# Reshaping a minibinder against a DtxR-family repressor

A phenylalanine stood out on the target's helical surface, in a hydrophobic patch bordered by histidines on one side and by an aspartate and an arginine on the other. The target was the iron (metal) dependent repressor of the DtxR family from Anaerotignum, and the binder was a 69-residue minibinder. All structures and binding outcomes described here were computed, not measured.

Target sequence: MKLQESGENYLETILILEKRNGIARSVDVATELGFSKPSVSRAVSILKEGGYVTIGNIGQLLLTDKGRQVAQNIYDRHCFIKECLMFLGVSPETAEADACRLEHVLSEETLSCMKAHYESHMAEQKS

Starting binder: MSKRELARIYYEEGARALRKKEKRKGKKSEKDDKLLPILLIKLFTYVWDGSEEQIKEAYKSFMEALKKS

This is the structural model for those sequences.
Amino acid sequence: MKLQESGENYLETILILEKRNGIARSVDVATELGFSKPSVSRAVSILKEGGYVTIGNIGQLLLTDKGRQVAQNIYDRHCFIKECLMFLGVSPETAEADACRLEHVLSEETLSCMKAHYESHMAEQKS
Amino acid sequence: MSKRELARIYYEEGARALRKKEKRKGKKSEKDDKLLPILLIKLFTYVWDGSEEQIKEAYKSFMEALKKS
Repeated sequence: MKLQESGENYLETILILEKRNGIARSVDVATELGFSKPSVSRAVSILKEGGYVTIGNIGQLLLTDKGRQVAQNIYDRHCFIKECLMFLGVSPETAEADACRLEHVLSEETLSCMKAHYESHMAEQKS
Repeated sequence: MSKRELARIYYEEGARALRKKEKRKGKKSEKDDKLLPILLIKLFTYVWDGSEEQIKEAYKSFMEALKKS
């Protein structure tokens, strides 16, 4: 069963909050995404039922291995797209906004090819 | 003047044009959403492996596709 784009956004946000704050709470997810608490609660229930998240001892959101793999994949896409845009000279603010938009459109195959190409040329540039 | 600067300018102009179209239509288009990543891929590639003419052509192709949809 394939996770929808909105579910991927939730998982990525949980990962980001974990990295930023050491903890991810549903209220912080709601704030980050600009969604209502009921909407976030429903989405979390679906993700929990799907095996992507669990609830910890103090009520925090925890990524399962399955959830972390998806979240890490989207996060890596985001970071690479932002890096490409900044390499071209796009401002960090604009690069961040555009990366959010583009991260769900690129295939993994396309992204992998772009990464290999970029890394090859960065190594050659130093010579 | 550099290929990198030219690519940035064309990317920003293309992104602006897409956002203007979305504002006019009042929604995103699934077909159009795929155009900007293609533009980025081409520009990013041509900065190293291409010419200024290819960079310009990538932008022109994007704008033509955006107008048709």

That phenylalanine, target Phe87, met binder Arg4, Phe44, Val47 and Trp48. The binder's first helix also reached target Asp98 and Arg101, while its second lay along the hydrophobic patch. Each trial was compared with the reference, meaning the best design up to that point.

## 1. D33T+I41A

The D33T+I41A variant was predicted to bind more tightly than the starting design. In the binder's second helix, Thr33 traded a salt bridge with target Arg101 for packing against Val105. Ala41 kept target Met114 but gave up isoleucine's contacts with Leu106 and Thr110. The smaller residue may have let the helix settle better, though either substitution could have been responsible. Both were carried forward.

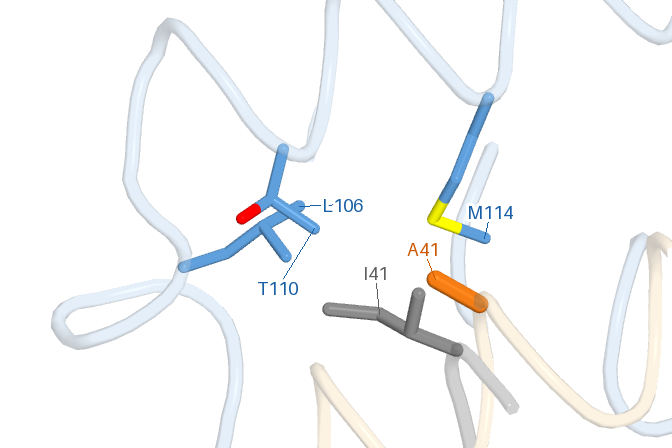
I41A beside target Leu106, Thr110 and Met114, with the old side chain gray, the new one orange and the target's residues blue. Only one of the repeated predictions is pictured each time, with dashes for its possible hydrogen bonds; the text goes by what most predictions agree on, which may be fewer bonds.

## 2. Y11V+T45L

The predicted binding verdict on Y11V+T45L: greatly worsened. Binder Tyr11, in the first helix, had rested against target Leu85 and Val90 and hydrogen-bonded to Asp98, while binder Thr45 had met target His117. The variant could not be placed reliably. Valine has neither tyrosine's reach nor its hydroxyl, a plausible cause. The reference stood.

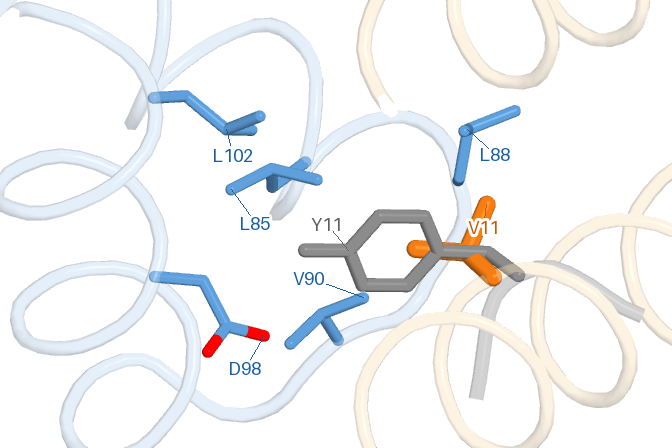
Y11V with target Leu85, Val90 and Asp98.

## 3. Y11M+L18F+E22R+T33V

Y11M+L18F+E22R+T33V was flagged for a large predicted affinity loss, and no dependable binding arrangement emerged. Methionine could not replace the hydroxyl that binder Tyr11 offered target Asp98. E22R turned a salt-bridge partner of target Arg101 into a like charge, near where binder Leu18 had grazed that arginine, and T33V altered the contact with target Val105. None was kept.

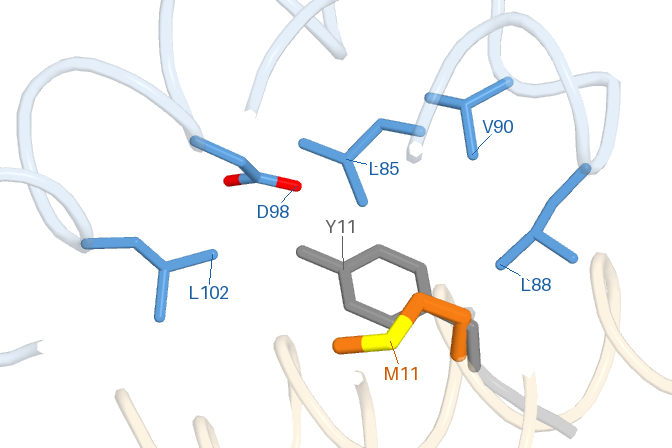
Y11M near target Leu85, Val90 and Asp98.

## 4. R8Y+E22M+L40Y+D49T

The computed affinity of R8Y+E22M+L40Y+D49T sank far below the reference, which was retained. Binder Arg8 had lain along target Leu88, Gly89 and Val90, and binder Leu40 against target Leu85 and Met114. The new geometry was uncertain. Tyrosine at 40 may have crowded the nonpolar surface, and the acidic partners of target Arg101, His117 and His121 were also gone.

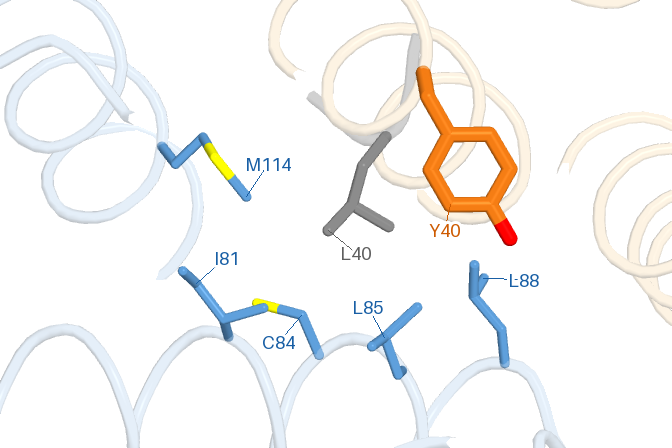
L40Y laid onto the earlier design's pose, with target Cys84, Leu85 and Met114.

## 5. E12I+E30I+T33S+V47P

The E12I+E30I+T33S+V47P variant was expected to bind far less tightly than the reference and was discarded. It found no convincing position on the target. Proline probably disturbed the second helix where binder Val47 had met target Phe87, and serine lacked threonine's methyl group near target Val105. Binder Glu12 had only brushed target Val90, and removing the like-charge pairing of binder Glu30 with target Glu5 did not compensate.

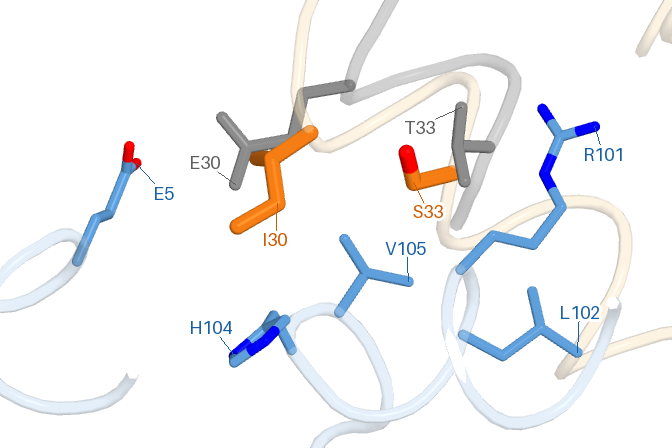
T33S+E30I laid onto the earlier design's pose, with target Glu5, Arg101 and Val105.

## 6. P37N+D49A

For P37N+D49A, the modelled verdict was much weaker binding. Binder Pro37 had sat against target Leu102, Val105 and Leu106, a nonpolar setting that may have suited asparagine poorly. Alanine could not make binder Asp49's hydrogen bonds to target His117 and His121. With no trustworthy complex and both changes made together, the cause stayed open, and the pair was dropped.

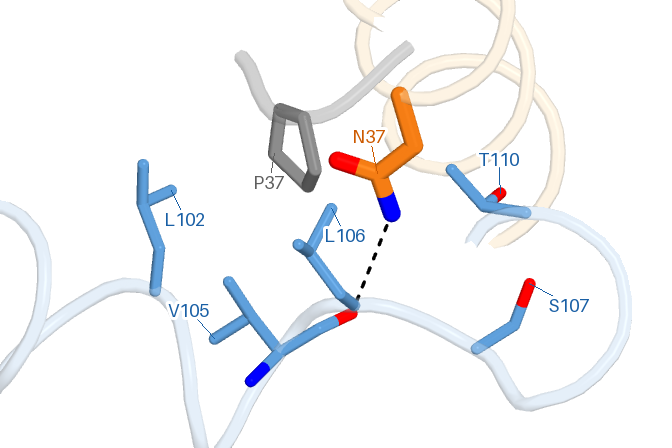
P37N among target Leu102, Val105 and Leu106.

## 7. T45I+W48F

T45I+W48F was flagged for a predicted affinity gain and became the reference. Binder Ile45 kept threonine's contact with target His117. Binder Phe48 held target Phe87 and His121, as tryptophan had, but exchanged His117 for Tyr118. Elsewhere, binder Thr33 and Val47 slipped away from target Val105 and Phe87, respectively. The smaller ring may have fitted this aromatic cluster better, or the more hydrophobic residue at 45 may have helped.

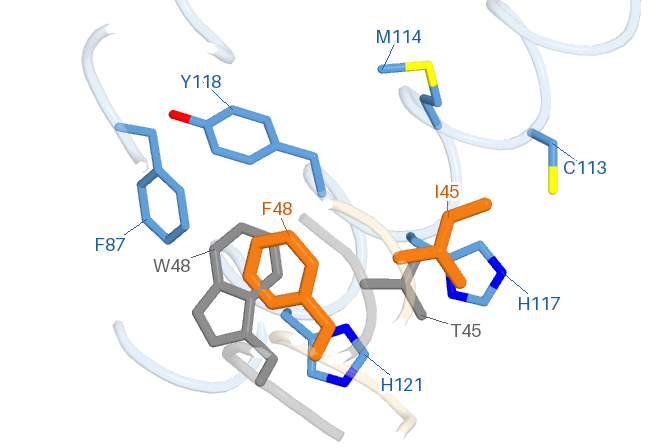
W48F+T45I with target Phe87, His117, Tyr118 and His121.

## 8. R4L+A41D+I45P+V47K

With R4L+A41D+I45P+V47K, predicted affinity fell far below the reference, and the set was rejected. The binder's placement was unresolved, leaving several suspects. A41D put a charge where alanine had met target Met114, and I45P put a helix breaker opposite target His117. R4L removed the long side chain lying over target Phe87 and Leu88, while V47K added a charge beside them.

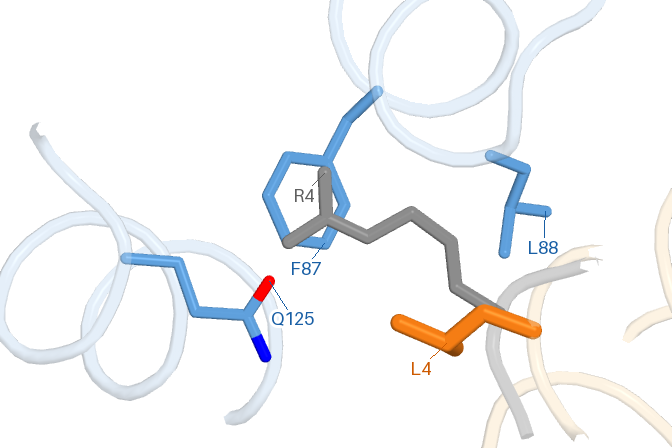
R4L beside target Phe87, Leu88 and Gln125.

## 9. R24E+F48L

The R24E+F48L variant was predicted to bind more tightly than the reference, and replaced it. Binder position 24 made no lasting target contact as either residue. Binder Leu48 retained target Phe87, Tyr118 and His121 and added His117, while binder Val47 settled against target Phe87 and Leu88. Leucine may have nested among the rings more easily than phenylalanine, although an indirect effect of the charge reversal could not be excluded.

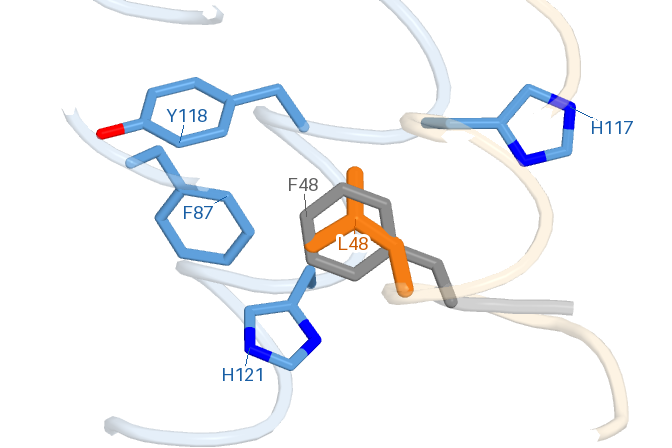
F48L among target Phe87, His117, Tyr118 and His121.

## 10. L40A+L48V

The computed verdict on L40A+L48V: binding worsened sharply. Binder Ala40 lost leucine's contact with target Leu85 and only skimmed Leu102. Binder Val48 no longer reached target Tyr118, and binder Arg8 lost target Leu88. Shortening both leucines probably left the hydrophobic interface underfilled, and neither substitution was kept.

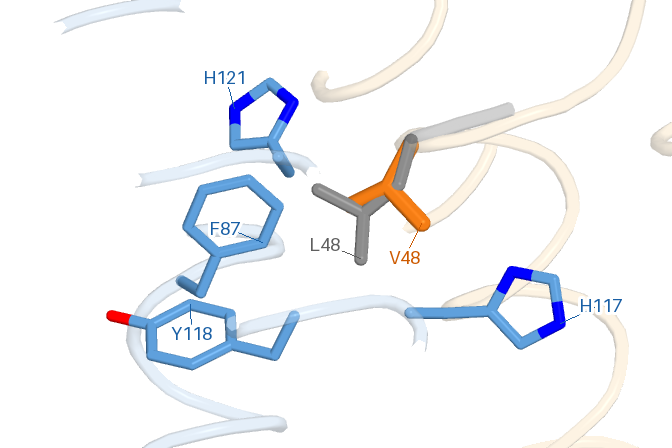
L48V with target Phe87, His117, Tyr118 and His121.

## 11. L40K+D49I

L40K+D49I drew a flag for a large loss of predicted affinity and was set aside. No reliable complex formed. Lysine would have brought a charge to the spot where binder Leu40 met target Leu85, and burying a charge is costly. Isoleucine would also have lost binder Asp49's hydrogen bond to target His117.

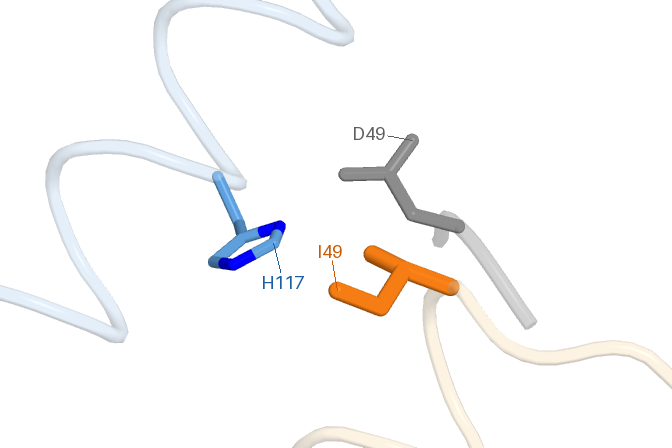
D49I laid onto the earlier design's pose, beside target His117.

## 12. K20E+A41V+I45F+E57R

The modelled affinity of K20E+A41V+I45F+E57R dropped far below the reference, which stayed in place. The contacts did not explain this. Binder Val41 still met target Met114, binder Phe45 still met target Met114 and His117, and binder positions 20 and 57 had no persistent partners before or after. Extra bulk on adjacent turns of the second helix was one possible cause.

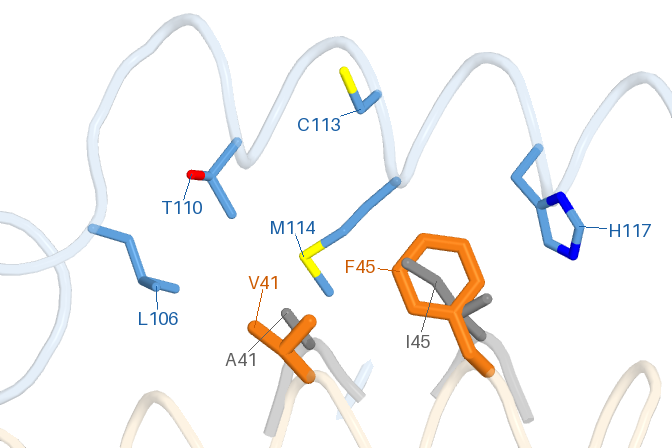
I45F+A41V with target Thr110, Met114 and His117.

## 13. Y11A+K28M

The Y11A+K28M variant was expected to bind much less tightly than the reference and was not kept. K28M removed a positive charge from a binder loop near target Arg101, seemingly a benign change, yet the binder could not be docked with confidence. The likelier cause was losing binder Tyr11, which had spanned target Leu85, Val90 and Asp98.

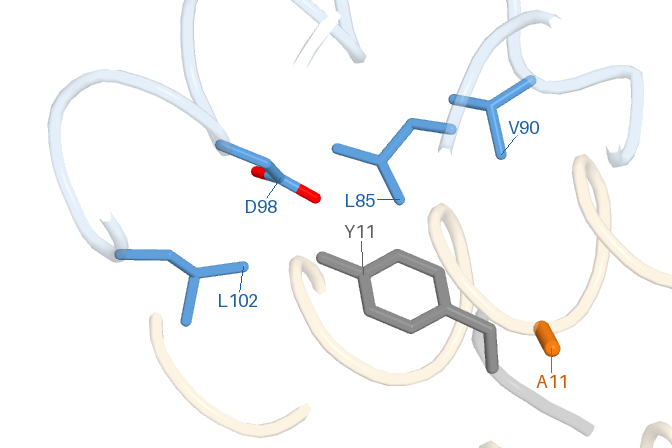
Y11A laid onto the earlier design's pose, with target Leu85, Val90 and Asp98.

## 14. Y11Q+E22F+K28Y+I45V

The predicted verdict on Y11Q+E22F+K28Y+I45V was far poorer binding, with no well-defined pose. Glutamine can hydrogen-bond, but lacks the ring that binder Tyr11 laid against target Leu85 and Val90. E22F and K28Y put aromatics near target Arg101 at the cost of a salt bridge, and I45V shortened a side chain touching target Met114 and His117. The reference was unchanged.

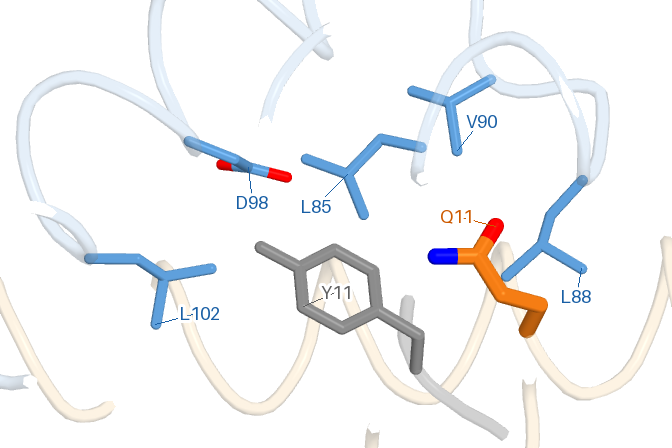
Y11Q beside target Leu85, Val90 and Asp98.

## 15. L40F+L48N

L40F+L48N was flagged for a steep fall in computed affinity and was dropped. Binder Phe40 reached beyond target Leu85 to Ile81, Cys84, Leu88, Leu102, Leu106 and Met114, but binder Leu36 lost target Leu102. Binder Asn48 gained a backbone hydrogen bond to target His121 while losing His117 and Tyr118. The ring's wider contacts may have reflected crowding, or any benefit may have been outweighed by a polar residue in the aromatic cluster.

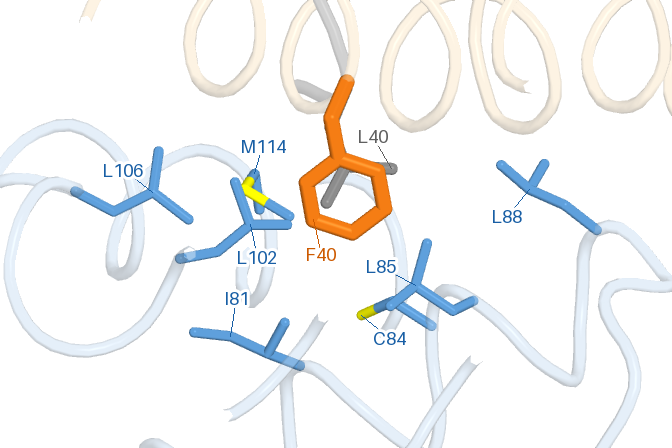
L40F among target Ile81, Leu85, Leu102 and Met114.

## 16. R4E+L48T

Predicted affinity for R4E+L48T sank far below the reference, and the binding geometry was unclear. Both positions had touched target Phe87. Glutamate probably covered that ring and target Leu88 less well than arginine, and threonine was a short, polar stand-in for leucine near target Tyr118. Neither was carried forward.

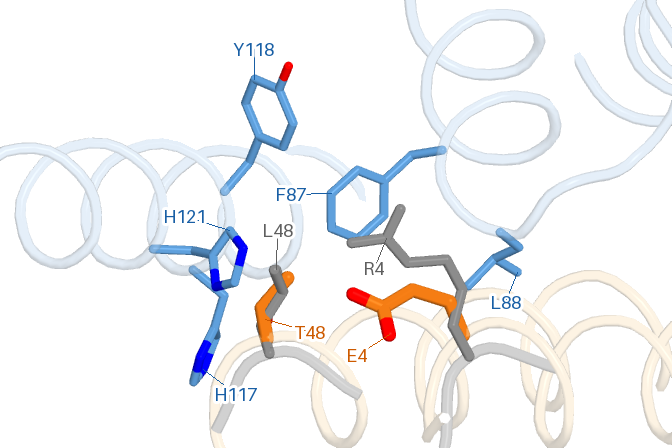
L48T+R4E with target Phe87, Leu88, Tyr118 and His121.

## 17. K28D+L40W

The K28D+L40W variant was predicted to bind far more weakly than the reference and was discarded. Aspartate in the binder's loop might have complemented target Arg101, but no credible complex resulted. Tryptophan was the stronger suspect, probably being too large for the space binder Leu40 occupied against target Leu85.

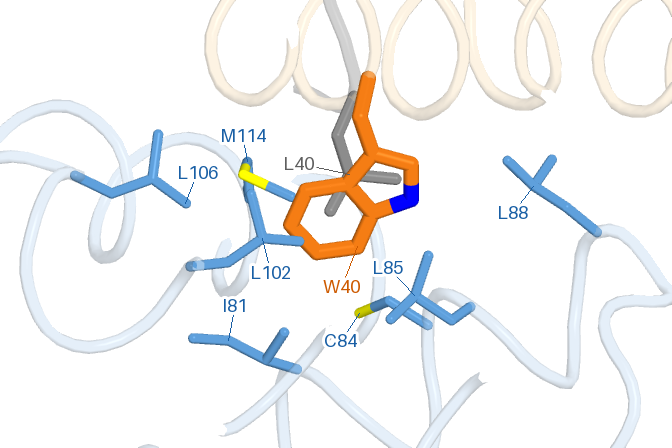
L40W among target Cys84, Leu85, Leu106 and Met114.

## 18. L18V+K25R+P37A+V47A

The modelled binding verdict on L18V+K25R+P37A+V47A: improved. Binder Ala37 kept target Leu106 but released Leu102 and Val105, and binder Ala47 left target Phe87 and merely grazed Leu88. Binder positions 18 and 25 still made little or no contact. Meanwhile, binder Ala7 and Phe44 gained target Leu88, and binder Thr33 hydrogen-bonded to target Arg101. Helix-friendly alanines may have let the binder reseat, but no substitution was isolated. The whole set entered the reference.

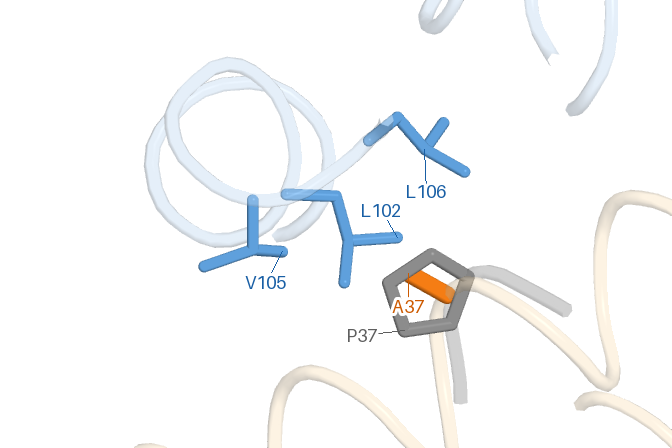
P37A beside target Leu102, Val105 and Leu106.

## 19. A41V+K56E

A41V+K56E was flagged for a predicted affinity loss and was not adopted. Binder Val41 added target Leu106 and Thr110 to its Met114 contact, but binder Phe44 lost target Leu88 and binder Ile45 lost target Met114. Binder Asp49 also approached the like-charged target Glu124. Since binder position 56 stayed off the interface, valine propping up the second helix was the more direct inference.

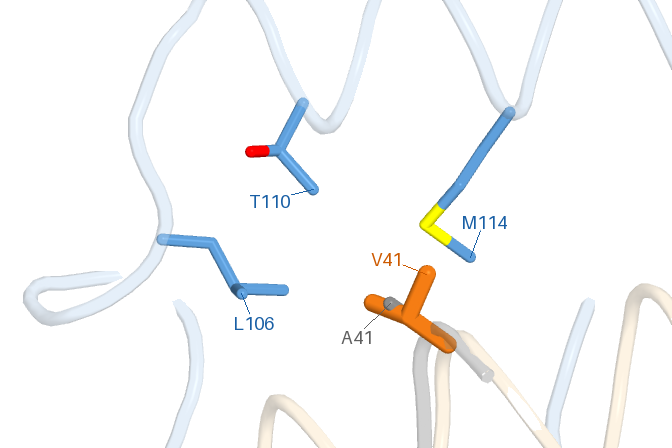
A41V with target Leu106, Thr110 and Met114.

## The resulting design

The best design came from trial 18 and differed from the start by L18V+R24E+K25R+D33T+P37A+I41A+T45I+V47A+W48L. It was predicted to bind far better than the starting binder, through a confidently modelled interface.

Final binder: MSKRELARIYYEEGARAVRKKEKERGKKSEKDTKLLAILLAKLFIYALDGSEEQIKEAYKSFMEALKKS

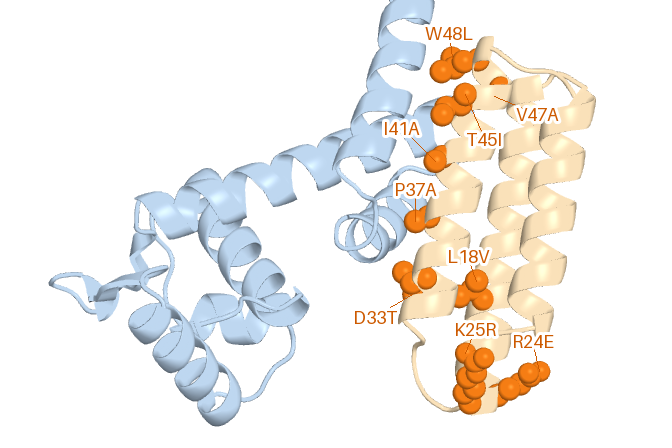
The whole final complex, with the target pale blue, the binder pale orange and side chains that differ from the start as orange spheres.

## What the target wanted

Every trial combined substitutions, so the preference at each position remained an inference. On the binder's first helix, the predictions favored Tyr11, with a ring for target Leu85 and a hydroxyl for Asp98. They also favored keeping binder Arg4 and Arg8 over the stretch from target Phe87 to Val90, and binder Glu22 opposite target Arg101.

On the second helix, they favored medium-sized hydrophobic residues: binder Leu40 against target Leu85, binder Ile45 against target Met114 and His117, and binder Leu48 among target Phe87, His117, Tyr118 and His121. Alanine suited binder positions 37, 41 and 47, while binder Thr33 and Asp49 supplied hydrogen bonds to target Arg101 and His117. Binder Arg19, Leu36 and Phe44 also carried the interface but were never varied.

The predictions disfavored variants that replaced binder Tyr11 or Asp49, resized or charged position 40, enlarged position 41, put a shorter or polar residue at 48, or added proline to the second helix. Overall, they favored a snug hydrophobic face with polar partners at its edges over larger side chains that simply touched more of the target.